The starting design is a nanobody against a DUF982 domain-containing protein from an unclassified Rhizobium. All structures here are computer models, and every effect on binding is predicted from them rather than measured.

Target sequence: MFVSSPVKIRSIAIRFDGSDRWHKAVSVTDLAELLLSRRWPRSSDDAMWRTALVACLASQRSEAKAGKARKAFIKAALRAALIVKADTRVH

Starting nanobody: QVQLVETGGGLVQPGGSLRLSCTASGFTFSNYWMHWVRQAPGKGLEWLSGISSDGSEKFYADSVKGRFTISRDNAKNTLYLQMNSLQPDDTAVYFCAKLGGLELGDSYMYWGQGTQVTVSS

Predicted complex (target, then binder):
Amino acid sequence: MFVSSPVKIRSIAIRFDGSDRWHKAVSVTDLAELLLSRRWPRSSDDAMWRTALVACLASQRSEAKAGKARKAFIKAALRAALIVKADTRVH
Amino acid sequence: QVQLVETGGGLVQPGGSLRLSCTASGFTFSNYWMHWVRQAPGKGLEWLSGISSDGSEKFYADSVKGRFTISRDNAKNTLYLQMNSLQPDDTAVYFCAKLGGLELGDSYMYWGQGTQVTVSS
């Protein structure tokens, strides 16, 4: 049995519609679990959701792909009308 | 202690079929999504398919859609992958995988030792 160490990302938090609770993700594995949550609305474009899920799972092999996975997750979350809080920095 | 044991691999000719099995223990199998991934020689892991905890939702990577079918038997704690129309590019070690539990702070992906599938004439 093997255990893959989580590939880290800059944190993201999302809030499902109608909820005050924030769900924080710090790894591509956390992102995948949020996409697979029963609360994730699948009433629209399944292709964007699937693209995000595949990207998160594929980045388990590469930190270089984690940025793409994070970006795909944000797009999927916004398309699903979720509120997204992502770390932003001011120079 | 999560344990995942893959079986059913082997040598098969192009166009052939194989059915992989994964026996799970050390967690409540019926509470978790399960996945199949593979690793070809000299390549990284590729996600192939996932199935919801009750088996009602199934998802496939484009590279295997229409050729592979994921299923599960929660009474036997077993995950399956039916692979049809196999081609040389499908040659890889195949693993079943479980994501951790986000509420438990477990961000790890768990996977077994794998089973070798070789497609060659």

Numbering is sequential along each chain, not by an antibody scheme. The nanobody's CDR3 lies against the target helix spanning Thr29 to Leu34, then follows the target's N-terminal strand, where binder Met109 and framework Trp111 make backbone hydrogen bonds. In CDR1, Trp33 rests on target Leu36, while CDR2 reaches target Arg42 and Trp49.

## Design 1: positions 59, 107 and 108

The mutations are Phe59 to Leu's flexible relative Met, Ser107 to Gln and Tyr108 to Leu. Phe59 touches target Trp49, Ser107 hydrogen-bonds to target Thr29 and Asp30, and Tyr108 covers target Val3, Ser5 and Pro6. Predicted affinity is lower. No reliable pose emerges, so the loss of two aromatic rings is only a possible cause.

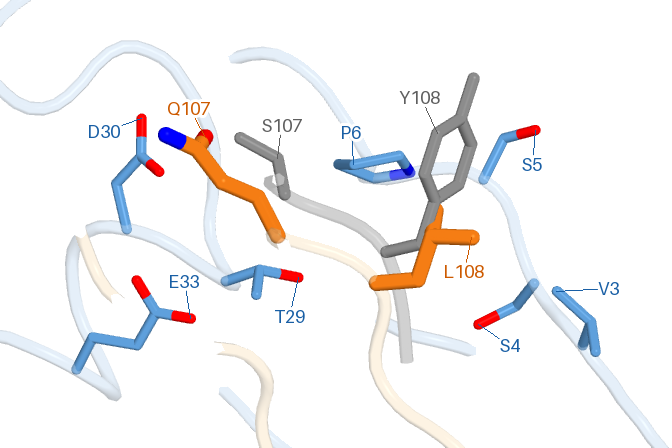
Tyr108 to Leu and Ser107 to Gln near target Val3, Pro6 and Asp30, with old side chains gray, new ones orange and target residues blue. Dashes in these pictures mark polar contacts in a single prediction; some don't hold up in repeat predictions, and the text doesn't count them.

## Design 2: position 102

Leu102 to Asp replaces a side chain lying against target Asp30, Glu33 and Leu34. The change is computed to be unfavorable. Its pose is uncertain, but a carboxylate would plausibly lose hydrophobic contact and repel both acids.

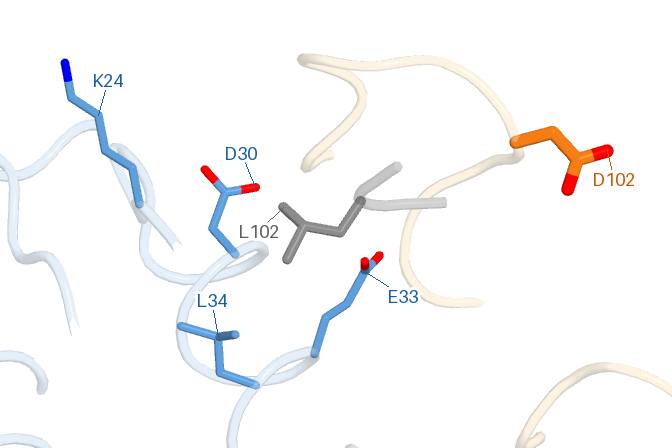
Leu102 to Asp, laid onto the earlier pose, beside target Asp30, Glu33 and Leu34.

## Design 3: position 107

Ser107 to His alters a residue that touches target Pro6 and bonds to Thr29 and Asp30. It ranks higher and becomes the working design. Histidine loses the Thr29 bond but both hydrogen-bonds to and leans against Asp30, so its larger polar surface probably helps.

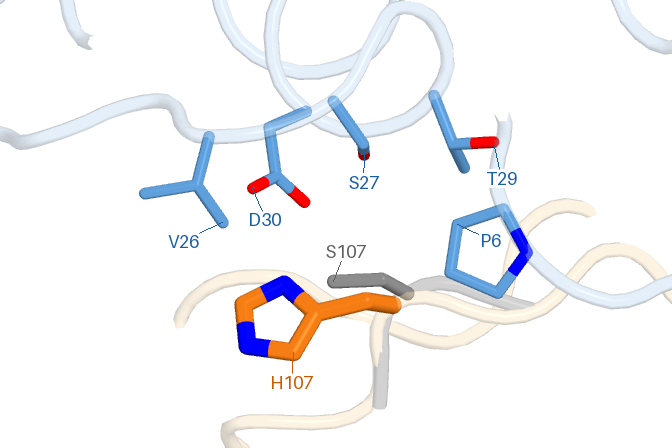
Ser107 to His beside target Pro6, Thr29 and Asp30.

## Design 4: positions 54, 99 and 108

This design combines Asp54 to Pro, Leu99 to Ile and Tyr108 to Trp. Asp54 grazes target Arg38, Leu99 meets target Thr29, Ala32 and Glu33, and Tyr108 covers the N-terminal segment. It is expected to be a much weaker binder. Without a dependable pose, contacts cannot explain why.

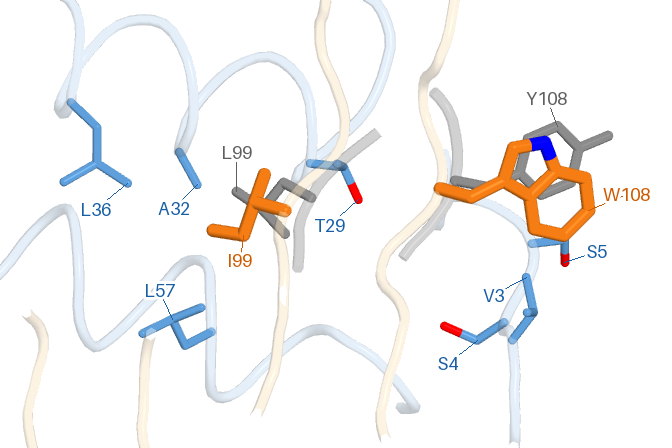
Tyr108 to Trp and Leu99 to Ile near target Val3, Thr29 and Ala32.

## Design 5: positions 58, 103 and 110

Lys58 to Thr comes with Glu103 to Tyr and Tyr110 to Trp. Lys58 has no lasting target partner, Glu103 forms a salt bridge with target Arg21, and Tyr110 touches target Val3. The design ranks far lower. Its placement is unresolved, and no single mutation can be blamed.

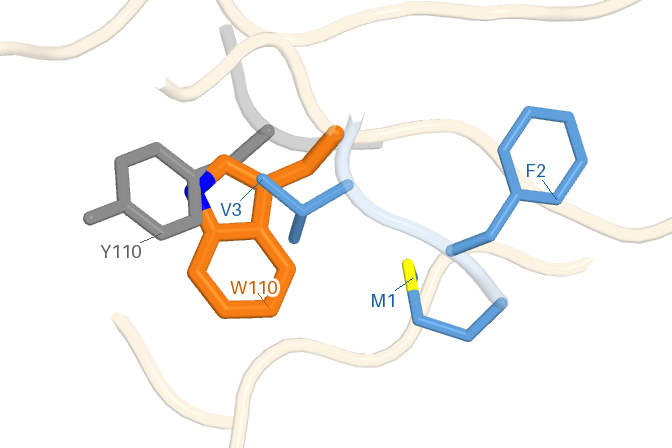
Tyr110 to Trp beside target Met1, Phe2 and Val3.

## Design 6: positions 53, 59 and 102

The mutations are Ser53 to Arg, Phe59 to Leu and Leu102 to Phe. Ser53 makes no consistent contact, Phe59 touches target Trp49, and Leu102 meets target Asp30, Glu33 and Leu34. Predicted affinity is higher, and all three enter the working design.

Arg53 hydrogen-bonds to the backbone of target Leu36 and lies along target Arg38 despite their shared charge. Leu59 settles against target Arg50, Leu53 and Val54, and Phe102 reaches target His23 while keeping its backbone bond to Glu33. Any of these could supply the gain.

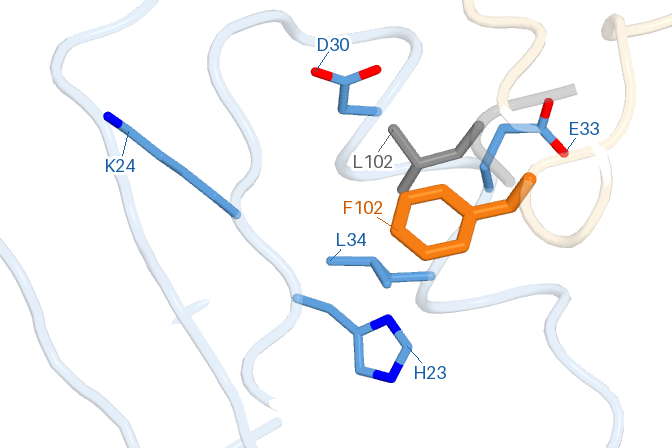
Leu102 to Phe among target His23, Glu33 and Leu34.

## Design 7: positions 99, 106 and 110

Leu99 to His is joined by Asp106 to Lys and Tyr110 to Val. Leu99 rests on target Ala32 and Glu33, Asp106 skims that glutamate, and Tyr110 covers target Met1 and Val3. The set is predicted to be severely damaging. No trustworthy pose results; added polarity at 99 or lost bulk at 110 might contribute.

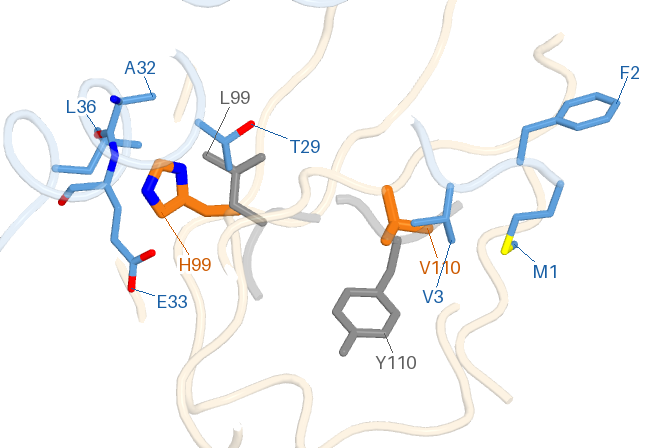
Leu99 to His and Tyr110 to Val near target Val3, Ala32 and Glu33.

## Design 8: positions 33, 57 and 107

Here the mutations are Trp33 to Phe, Glu57 to Gln and His107 to Ser. Trp33 spans target Leu36 and Trp49, Glu57 pairs with target Arg42, and His107 bonds to target Asp30. Predicted affinity is much lower. Phe33 no longer reaches Trp49 and neutral Gln57 loses the salt bridge, while Ser107 keeps the bond but undoes an earlier gain. All three may matter.

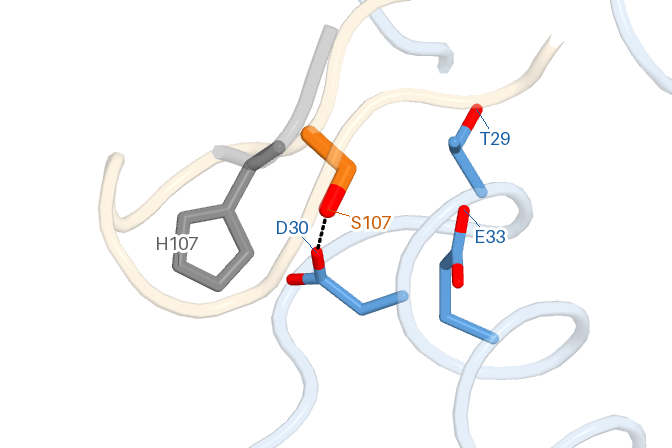
His107 to Ser beside target Thr29 and Asp30.

## Design 9: positions 57, 99 and 110

This design makes Glu57 to Gln, Leu99 to Thr and Tyr110 to Phe. The old residues contact, respectively, target Arg42 and Trp49, Ala32 and Glu33, and Met1 and Val3. It ranks lower. Phe110 keeps its partners, but the Arg42 salt bridge disappears and the shorter Thr99 only brushes the helix. These losses, plus broken hydrogen bonds at binder His107 and Met109, probably explain the drop.

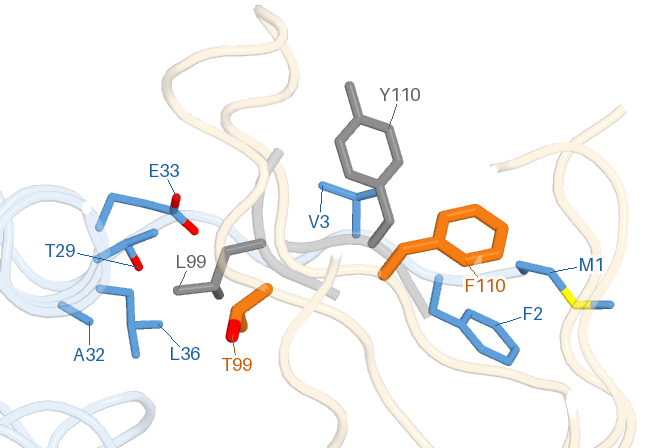
Tyr110 to Phe and Leu99 to Thr near target Met1, Val3 and Glu33.

## Design 10: positions 57, 99 and 102

Glu57 to Ser accompanies Leu99 to Phe and Phe102 to Trp. Glu57 engages target Arg42 and Trp49, Leu99 touches target Ala32 and Glu33, and Phe102 meets target His23, Glu33 and Leu34. The combination is computed to be unfavorable. Both larger side chains touch more of the target, but Ser57 loses its partners and binder Met109 its backbone bond to target Ser4. The extra packing apparently fails to compensate.

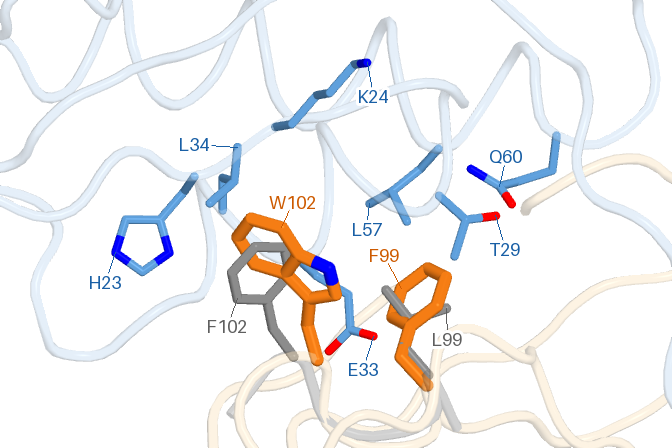
Phe102 to Trp and Leu99 to Phe near target His23, Glu33 and Leu57.

## Design 11: positions 33, 53 and 107

The mutations are Trp33 to Ile, Arg53 to Glu and His107 to Ser. Trp33 covers target Leu36 and Trp49, Arg53 bonds to the Leu36 backbone, and His107 to target Asp30. A far weaker binder is expected. The model cannot place it reliably, perhaps because three contact points change at once.

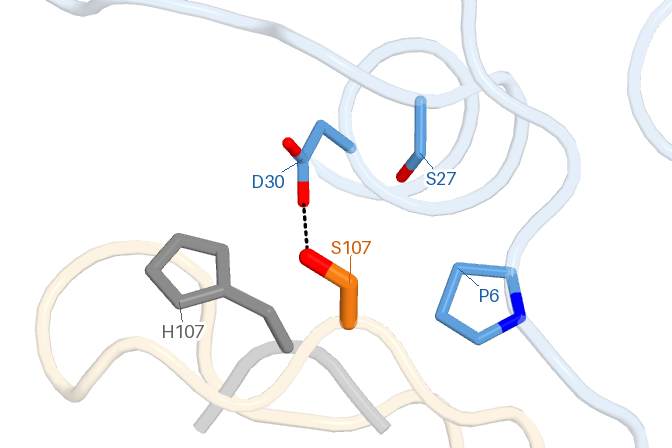
His107 to Ser near target Pro6, Ser27 and Asp30.

## Design 12: position 103

Glu103 to Tyr changes a residue with no persistent target contact in the working design. Predicted affinity is lower. The ring touches target His23, and binder Leu59 shifts from target Leu53 to Trp49. These contacts do not clearly account for the decline.

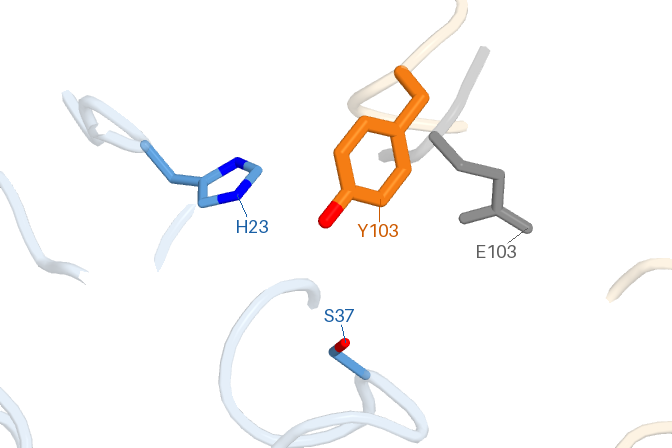
Glu103 to Tyr near target His23 and Ser37.

## Design 13: positions 31, 33 and 106

Asn31 to Tyr comes with Trp33 to Phe and Asp106 to Asn. Asn31 and Asp106 only graze target Arg38 and Glu33, respectively, whereas Trp33 rests on target Leu36 and Trp49. The design ranks far lower. Tyr31 finds no stable partner, Asn106 stays peripheral, and Phe33 again misses Trp49. As in design 8, this suggests, without isolating it, a need for the larger indole ring.

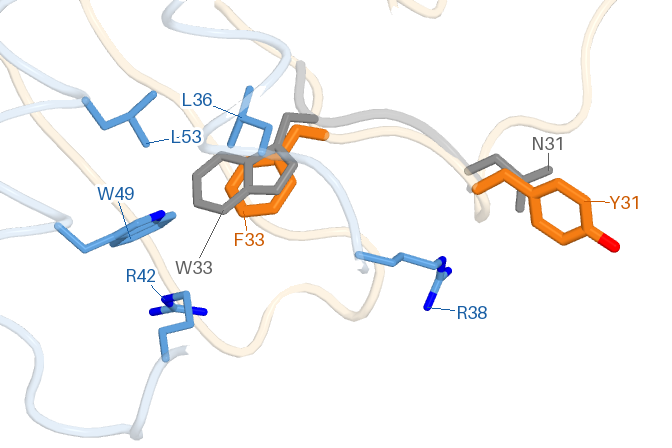
Trp33 to Phe and Asn31 to Tyr near target Leu36, Arg38 and Trp49.

## Design 14: position 110

Tyr110 to Trp enlarges the ring lying on target Met1 and Val3. It is predicted to be tolerated, ranking about the same, and the working design keeps Tyr. Tryptophan touches the same residues, so its extra area seems to add little.

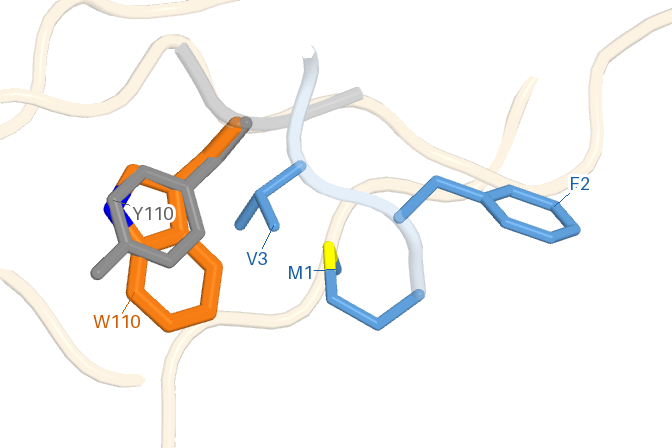
Tyr110 to Trp beside target Met1, Phe2 and Val3.

## Design 15: positions 101, 103 and 110

This design combines Gly101 to Asp, Glu103 to Tyr and Tyr110 to Trp. The Gly101 backbone bonds to target Glu33, Glu103 lacks a regular partner, and Tyr110 covers target Met1 and Val3. The set is predicted to be advantageous and becomes the working design.

Asp101 makes little contact, Trp110 keeps the same partners, and binder Met109 loses its strand bond. Tyr103, however, now nestles among target Phe16, His23, Leu34, Ser37 and Arg39. Since Tyr103 alone ranks lower and Trp110 alone is neutral, the mutations appear interdependent. Asp101 may reshape the loop so that the tyrosine can seat.

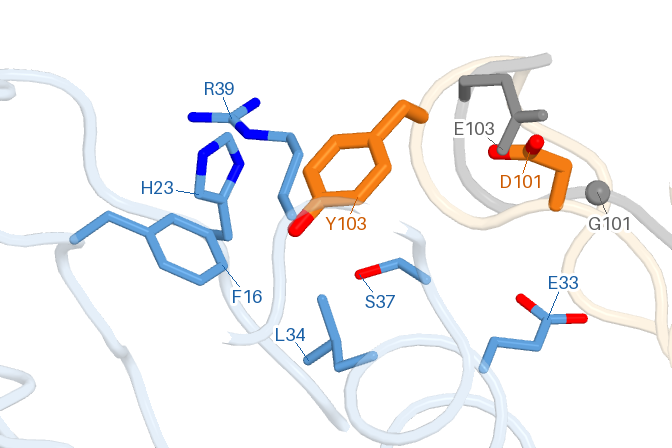
Glu103 to Tyr and Gly101 to Asp near target Phe16, His23, Glu33 and Arg39.

## Design 16: positions 59, 102 and 103

The mutations are Leu59 to Phe, Phe102 to Arg and Tyr103 to Glu. Leu59 touches target Arg50 and Leu53, while the two rings cover the patch around target His23 and Leu34. Predicted affinity is much lower, so the working design stands. Phe59 shifts toward target Trp49, and Arg102 and Glu103 form salt bridges with target Glu33 and Arg21, respectively. Those bridges probably cannot repay the lost aromatic packing and the cost of stripping water from charged groups.

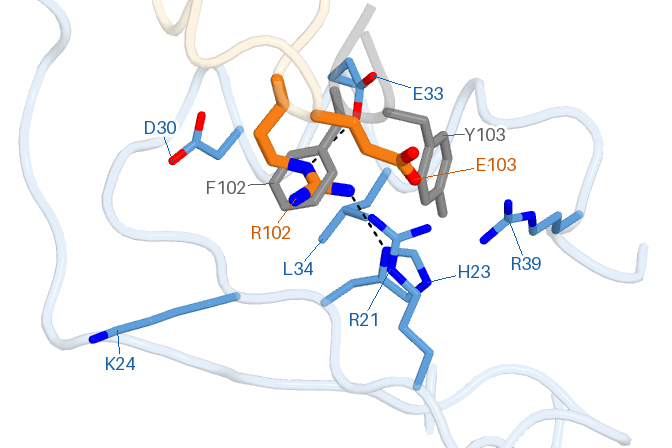
Phe102 to Arg and Tyr103 to Glu near target Arg21, His23 and Glu33.

## The resulting nanobody

Design 15 is the best overall and ranks far above the start. It carries Ser53 to Arg, Phe59 to Leu, Gly101 to Asp, Leu102 to Phe, Glu103 to Tyr, Ser107 to His and Tyr110 to Trp.

Final sequence: QVQLVETGGGLVQPGGSLRLSCTASGFTFSNYWMHWVRQAPGKGLEWLSGISRDGSEKLYADSVKGRFTISRDNAKNTLYLQMNSLQPDDTAVYFCAKLGDFYLGDHYMWWGQGTQVTVSS

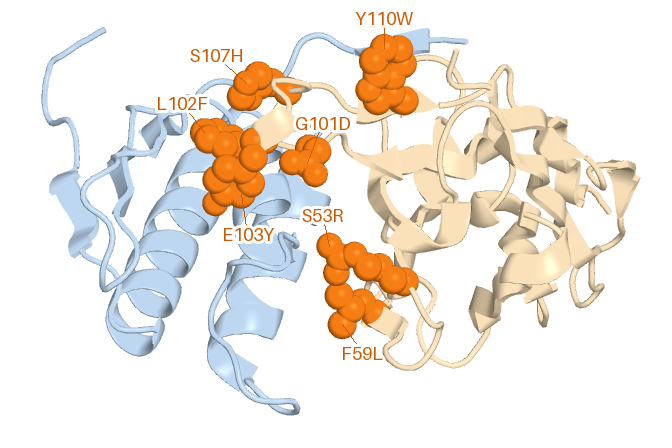
The final complex, with the target pale blue, the binder pale orange and mutated side chains as orange spheres.

## What the target wants

The predictions favor aromatic residues at binder positions 102 and 103 over the target's His23 and Leu34 patch, though Tyr103 helps only in the company of Asp101 and Trp110. They also favor histidine at 107 against target Asp30, the one gain isolated by a single mutation. Along the target's N-terminal segment, the best design keeps Tyr108 and Trp111, and either Tyr or Trp serves at 110.

Evidence from combined mutations supports keeping Trp33 across target Leu36 and Trp49, an acid at 57 for target Arg42, and leucine at 99 against the helix. Binder Arg53 and Leu59 belong to a favorable set, but their separate worth is unknown.

The predictions argue against charge at 102, a smaller side chain at 33 and giving up the Arg42 salt bridge. Added contacts or new salt bridges do not by themselves raise predicted affinity when established interactions are lost.